Student: How does this starting nanobody sit on its target, the Ladderlectin-like protein from Euteleosteomorpha?

Target: PVLEEAAAPESRFNYCPDGWYSHNSRCFIVSNTASTWFSAEEHCTGLGAHLASATNPREYAFLQEITKRSGLSNAWLGGFRLQSRWMWIDSQGLYYTNWYSQSSSSSYPCMYLTTSNGWCNTQCTSSLRFICSKNPFTC

Starting binder: QLQLVESGGGLVQAGGSMRLSCAASGSALVFWSGWHRQAPGKQRELVAAILGGVTDYDDSVKGRFTISRDNTKNTVYLQMNSLKVEDTAVYYCARRVFVRRRLEKYWGQGTQVTVSS

Tutor: Every structure here is computed, and every verdict on binding comes from a prediction about the interface rather than a measurement. Numbering is sequential along each chain, not by an antibody scheme.

The binder's Trp32, Leu46, Ala49, Leu51, Val54 and Asp56 gather around target Phe38, on a helix. Binder Arg96 and Lys105 form salt bridges with glutamates on that helix, while Phe31, Phe98 and Leu103 cover hydrophobic residues on the target's strands.

Student: In binder CDR3, Arg96 pairs with target Glu41 and Glu42, and Lys105 with Glu42. What happens with Arg96Tyr plus Lys105Thr?

Tutor: Predicted binding is far weaker than for the start, which remains the incumbent, our best design so far. The candidate has no reliable placement. Removing positive charges opposite an acidic patch is the likely cause, though the swaps cannot be judged separately.

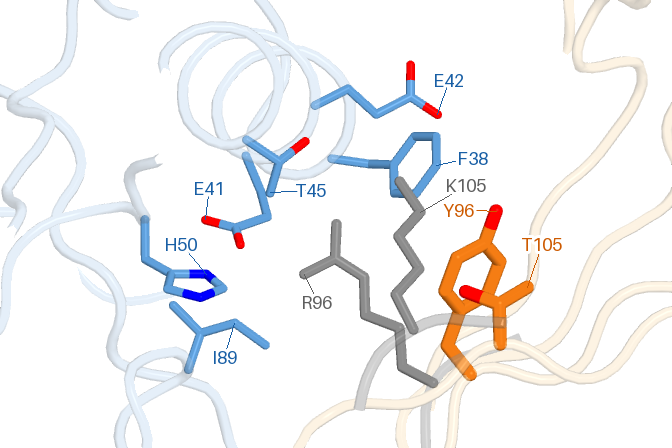
Arg96Tyr and Lys105Thr near target Glu41 and Glu42, with old side chains gray, new ones orange and target residues blue. Dashes in these pictures mark polar contacts in a single prediction; the description keeps to bonds found in a majority of the models.

Student: Binder Gly52, in CDR2, only grazes target Leu82. What about Gly52Ala?

Tutor: It comes out behind in the prediction. Alanine merely brushes target Arg81 and Leu82. The loop may need glycine's small size or its freedom to adopt unusual backbone angles.

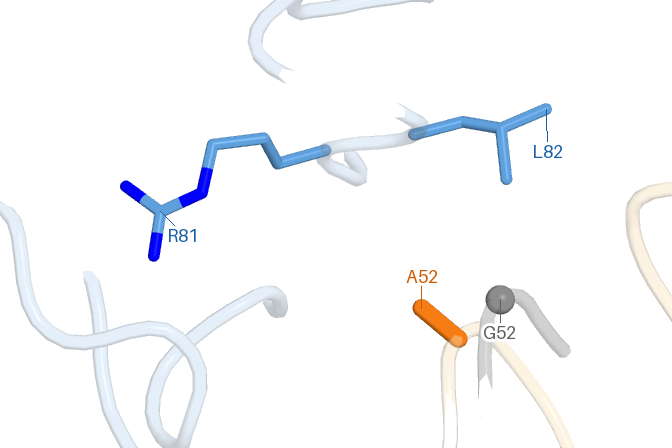
Gly52Ala beside target Arg81 and Leu82.

Student: And Gly52Tyr, at that same spot beside target Leu82?

Tutor: That swap is predicted to diminish binding greatly, and the binder's position becomes uncertain. A bulky ring would plausibly disturb a tight turn more than a methyl group does.

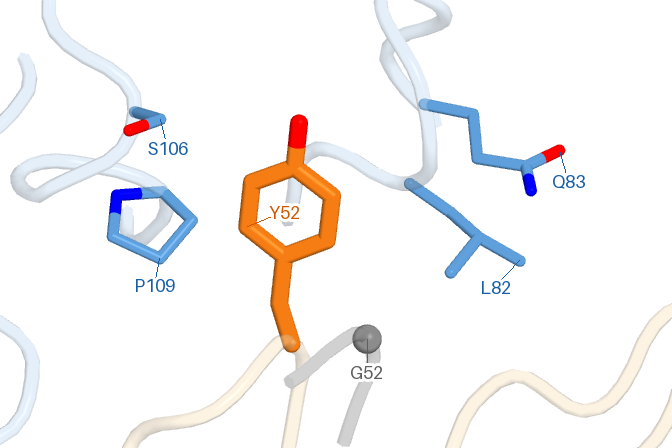
Gly52Tyr with target Leu82, Gln83, Ser106 and Pro109.

Student: Binder Val54, also in CDR2, rests against target Phe38 and Cys124. How does Val54Leu fare?

Tutor: Predicted binding is weaker, with no dependable picture of the complex. Leucine is also hydrophobic but reaches farther, so valine's compact shape may be what fits.

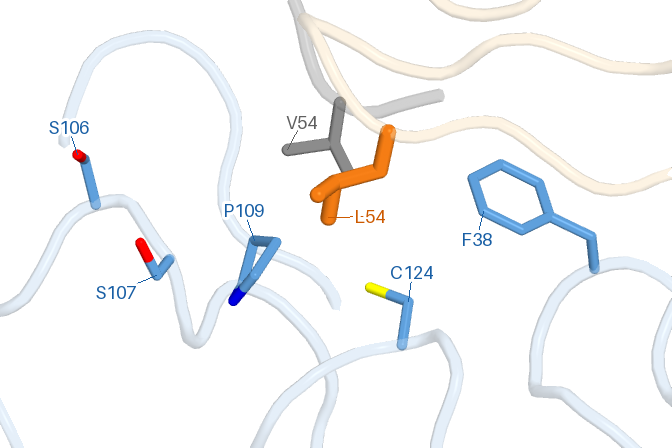
Val54Leu among target Phe38, Pro109 and Cys124.

Student: Binder Asp56 in CDR2 hydrogen-bonds to target Thr36 and lies against Phe38. What does Asp56Asn do?

Tutor: The candidate falls far behind in the prediction and cannot be placed with confidence. Asparagine is nearly the same size, which suggests that the carboxylate's charge or its ability to accept hydrogen bonds matters.

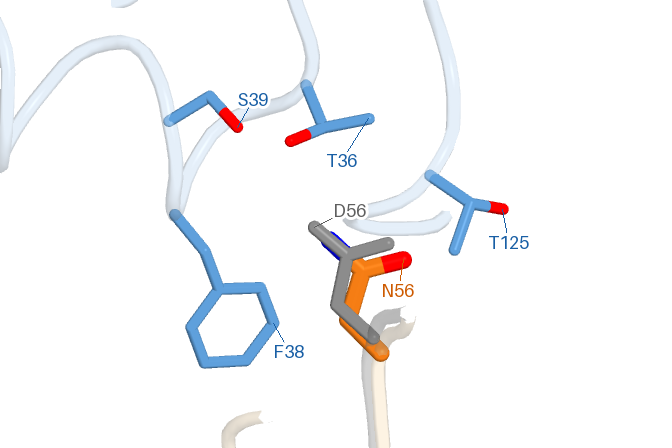
Asp56Asn, laid onto the earlier design's pose, near target Thr36 and Phe38.

Student: What if Asp56Leu replaces that same partner of target Thr36?

Tutor: Predicted binding is again much weaker, and the docking is unresolved. Leucine's side chain cannot hydrogen-bond, and both replacements point toward a need for the carboxylate.

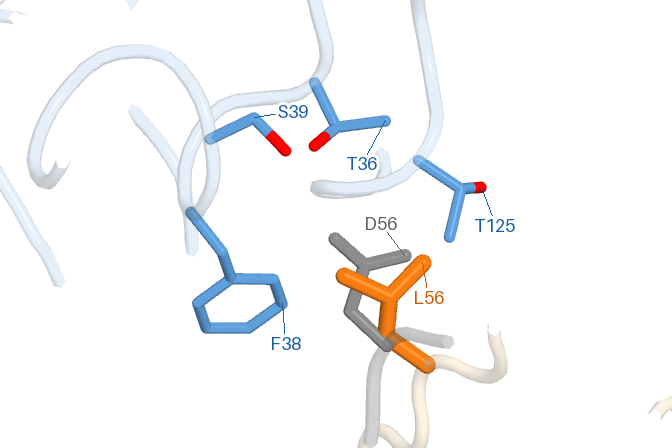
Asp56Leu near target Thr36, Phe38, Ser39 and Thr125.

Student: Binder Gly53 in CDR2 has no consistent contact with the target. What comes of Gly53Glu?

Tutor: It is predicted to boost binding, so Glu53 joins the incumbent. The glutamate finds no lasting partner either, and direct contacts don't explain the gain. An effect on loop shape is possible.

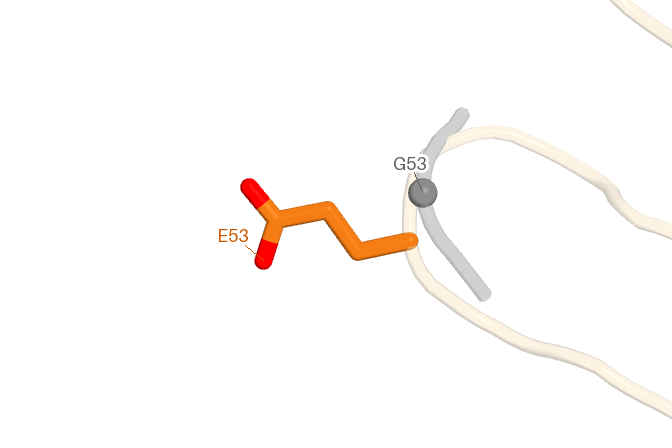
Gly53Glu, with no target residue close enough to draw.

Student: In this incumbent, Arg96 pairs with target Glu41 and Glu42, while Leu103 touches target Ile89 and makes a backbone hydrogen bond to Ser91. What about Arg96Pro with Leu103Ile?

Tutor: The pair comes out far behind in the prediction, and neither swap is kept. Pro96 loses the salt bridges, while Ile103 retains those contacts and adds target Phe80. Other contacts shift too: binder Trp32 leaves target Glu41, and binder Val54 leaves target Phe38. Lost charge and proline's backbone constraint are plausible causes, but neither swap is isolated.

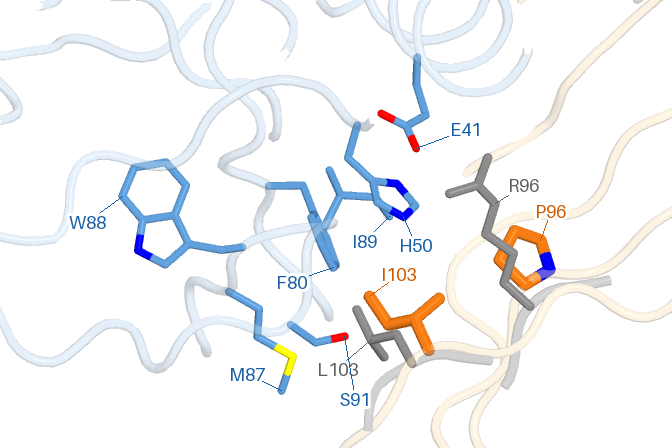
Arg96Pro and Leu103Ile with target Glu41, Phe80, Ile89 and Ser91.

Student: The incumbent's Val54 sits against target Phe38 and Pro109. How does Val54Trp compare?

Tutor: Predicted binding is far weaker, and no trustworthy arrangement emerges. As with leucine, the side chain probably outgrows the space, here by much more.

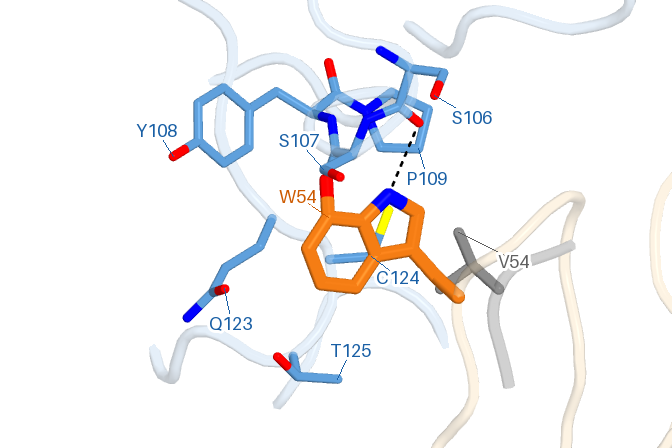
Val54Trp near target Ser107, Pro109 and Cys124.

Student: Binder Leu51 in CDR2 nestles against target Trp37, Phe38 and Phe80, and binder Asp56 bonds to Thr36. What about Leu51Met with Asp56Asn?

Tutor: Together they are predicted to diminish binding sharply, leaving the pose in doubt. Asp56Asn already causes a large predicted loss alone, so this says little about methionine.

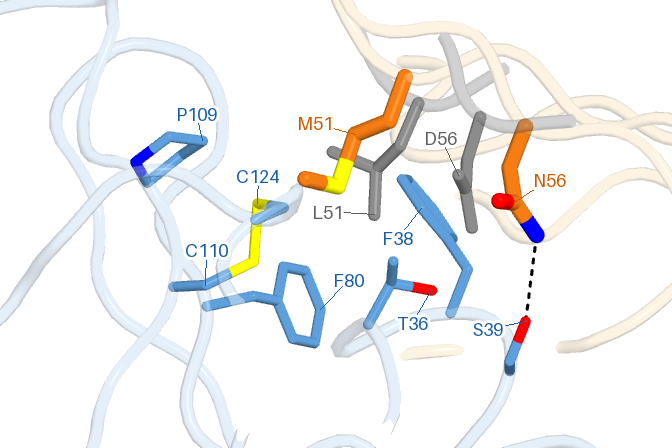
Leu51Met and Asp56Asn with target Thr36, Phe38 and Phe80.

Student: Binder Trp32 in CDR1 lies across target Trp37, Phe38, Glu41 and Glu42. What does Trp32His do?

Tutor: It lands far behind the incumbent in the prediction, without a convincing placement. Histidine's smaller, more polar ring probably cannot cover that stretch of helix as tryptophan does.

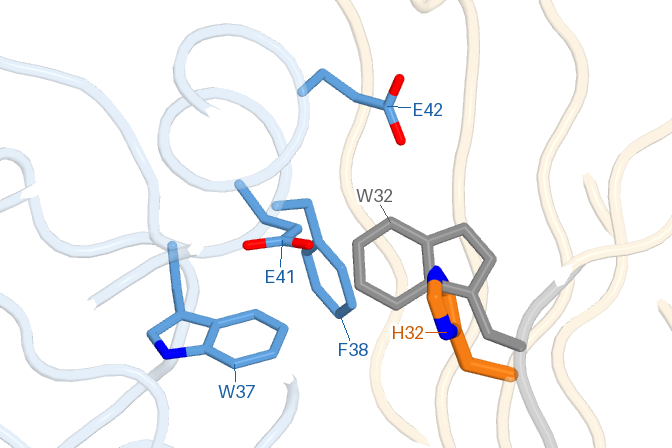
Trp32His beside target Trp37, Phe38, Glu41 and Glu42.

Student: Back at binder Gly52, with its faint touch on target Leu82, how does Gly52Arg fare?

Tutor: Predicted binding is much weaker, and the new contacts are uncertain. Small, aromatic and charged replacements all trail, which suggests that glycine itself suits this position.

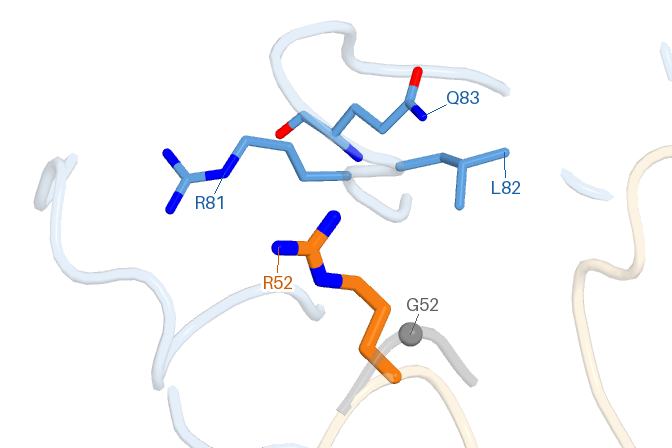
Gly52Arg near target Arg81, Leu82 and Gln83.

Student: Suppose Gly52Leu comes with Val54Glu, changing both the glycine near target Leu82 and the valine on target Phe38 and Pro109?

Tutor: The prediction puts that candidate far behind and gives it no settled position. Leucine may strain the loop, and glutamate may bring charge into a hydrophobic contact. Either could be responsible.

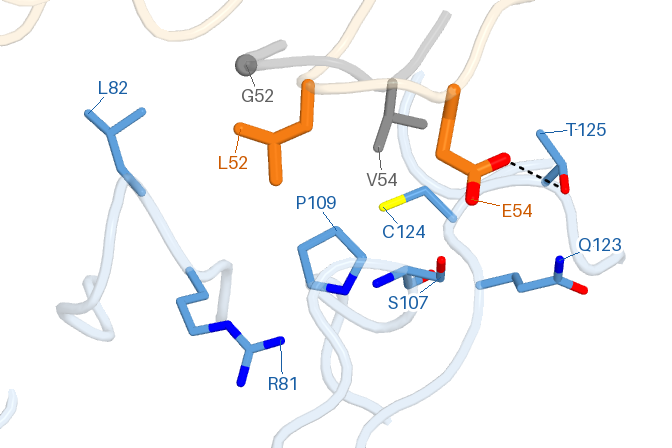
Gly52Leu and Val54Glu with target Leu82, Pro109 and Cys124.

Student: What about Leu51Tyr with Asp56Met, replacing the leucine on the target's aromatic cluster and the aspartate on target Thr36?

Tutor: Predicted binding is far weaker, with no pose reliable enough to read. Losing the carboxylate could be enough, although tyrosine might also crowd the aromatic rings.

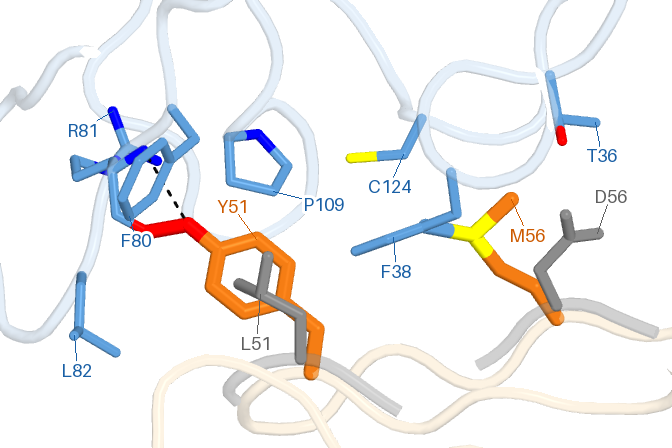
Leu51Tyr and Asp56Met near target Thr36, Phe38 and Phe80.

Student: Binder Phe98 in CDR3 leans on target Met87. What comes of Phe98Leu?

Tutor: Predicted binding is stronger, and the incumbent now carries Leu98 alongside Glu53. Leucine still meets Met87. A smaller aliphatic group may fit more comfortably there, but the unchanged partner leaves the reason open.

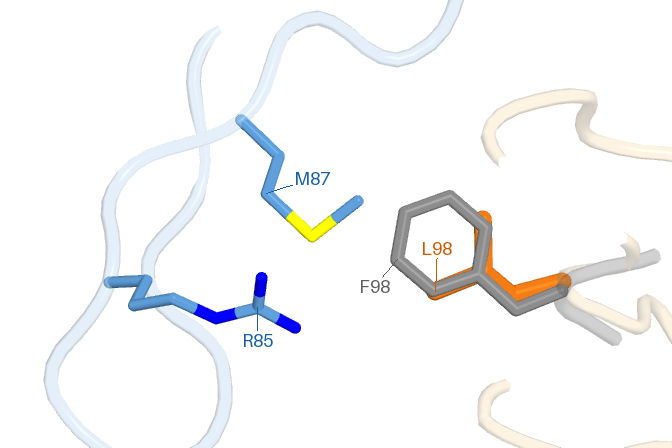
Phe98Leu beside target Arg85 and Met87.

Student: Binder Phe31 in CDR1 covers target Phe80, Leu82 and Ile89, while binder Val54 now meets Phe38, Pro109 and Cys124. How does Phe31Asn with Val54Pro do?

Tutor: The combination is predicted to diminish binding greatly, and its orientation on the target is unclear. Asparagine would give up hydrophobic coverage and proline could distort CDR2, but their shares cannot be separated.

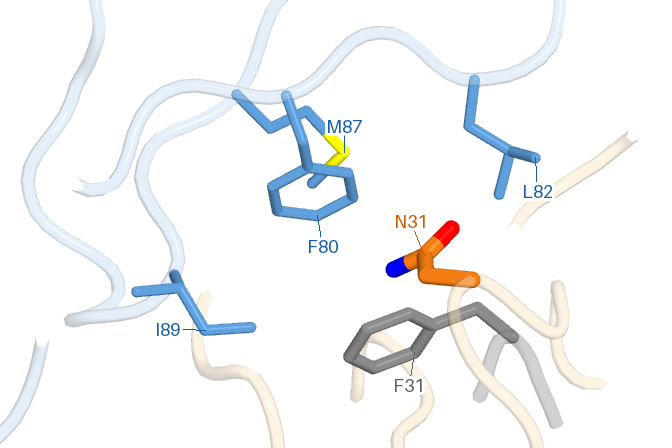
Phe31Asn with target Phe80, Leu82, Met87 and Ile89.

Student: Binder Arg102 in CDR3 just skims target Ser91. What about Arg102Asn?

Tutor: Predicted binding is essentially unchanged, so the incumbent keeps arginine. Asparagine skims Ser91 too, and binder Trp32 loses its contact with target Ile89. The side chain at 102 seems to contribute little.

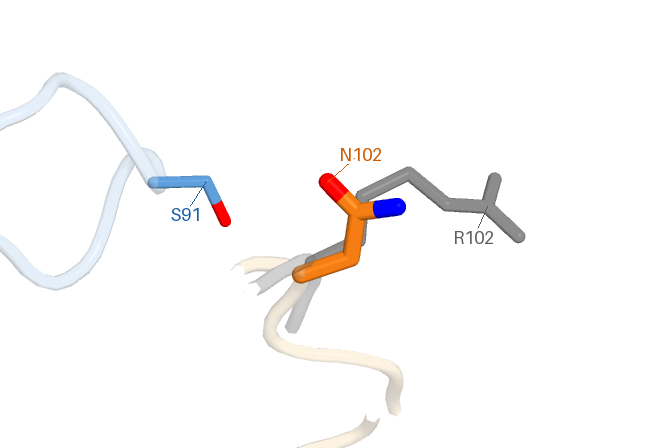
Arg102Asn beside target Ser91.

Student: Binder Leu103 now touches target Met87 and Ile89, with its backbone bonded to Ser91, and binder Lys105 pairs with Glu42. What happens with Leu103Ile plus Lys105Arg?

Tutor: This candidate comes out ahead in the prediction, and both swaps are kept. Ile103 trades target Met87 for Phe80 while retaining Ile89 and the backbone bond, and Arg105 preserves the salt bridge. Isoleucine's branching may fit the strands better, or arginine's broad charged group may engage Glu42 better. The gain belongs to the pair.

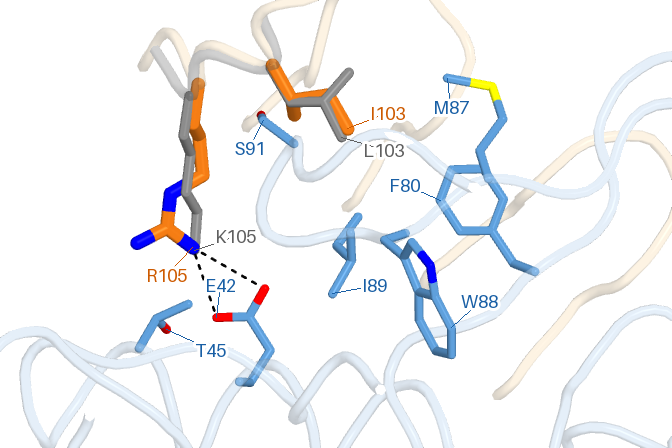
Leu103Ile and Lys105Arg with target Glu42, Phe80, Ile89 and Ser91.

Student: Which design is best overall?

Tutor: The one carrying Gly53Glu, Phe98Leu, Leu103Ile and Lys105Arg. Its predicted binding is far stronger than the start's, and its interface is modelled with confidence.

Final binder: QLQLVESGGGLVQAGGSMRLSCAASGSALVFWSGWHRQAPGKQRELVAAILGEVTDYDDSVKGRFTISRDNTKNTVYLQMNSLKVEDTAVYYCARRVLVRRRIERYWGQGTQVTVSS

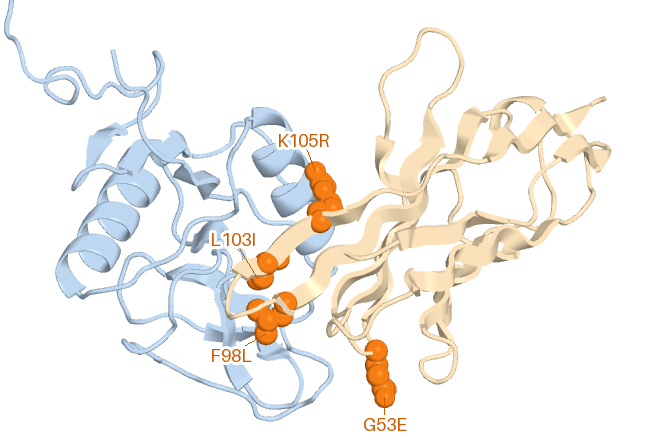
The whole final complex, with the target pale blue, the binder pale orange and side chains that differ from the start as orange spheres.

Student: So what does this target want from a binder?

Tutor: The predictions favor a close hydrophobic fit around target Phe38. On the binder, that means a broad tryptophan at 32 and a compact valine at 54, supported by Leu46, Ala49 and Leu51, with aspartate at 56 to hydrogen-bond to target Thr36.

They also favor keeping positive side chains at binder 96 and 105, opposite target Glu41 and Glu42, and nonpolar ones at 31, 98 and 103, over target Phe80, Leu82, Met87 and Ile89. Leucine is preferred to phenylalanine at 98, while the evidence for the other four positions comes from contacts and paired swaps. Glutamate is favored over glycine at binder 53, though it has no steady partner.

What the predictions argue against is replacing binder Gly52, enlarging Val54, shrinking Trp32 to histidine, giving up the carboxylate of Asp56, or stripping away the positive charges that face the target's acidic helix.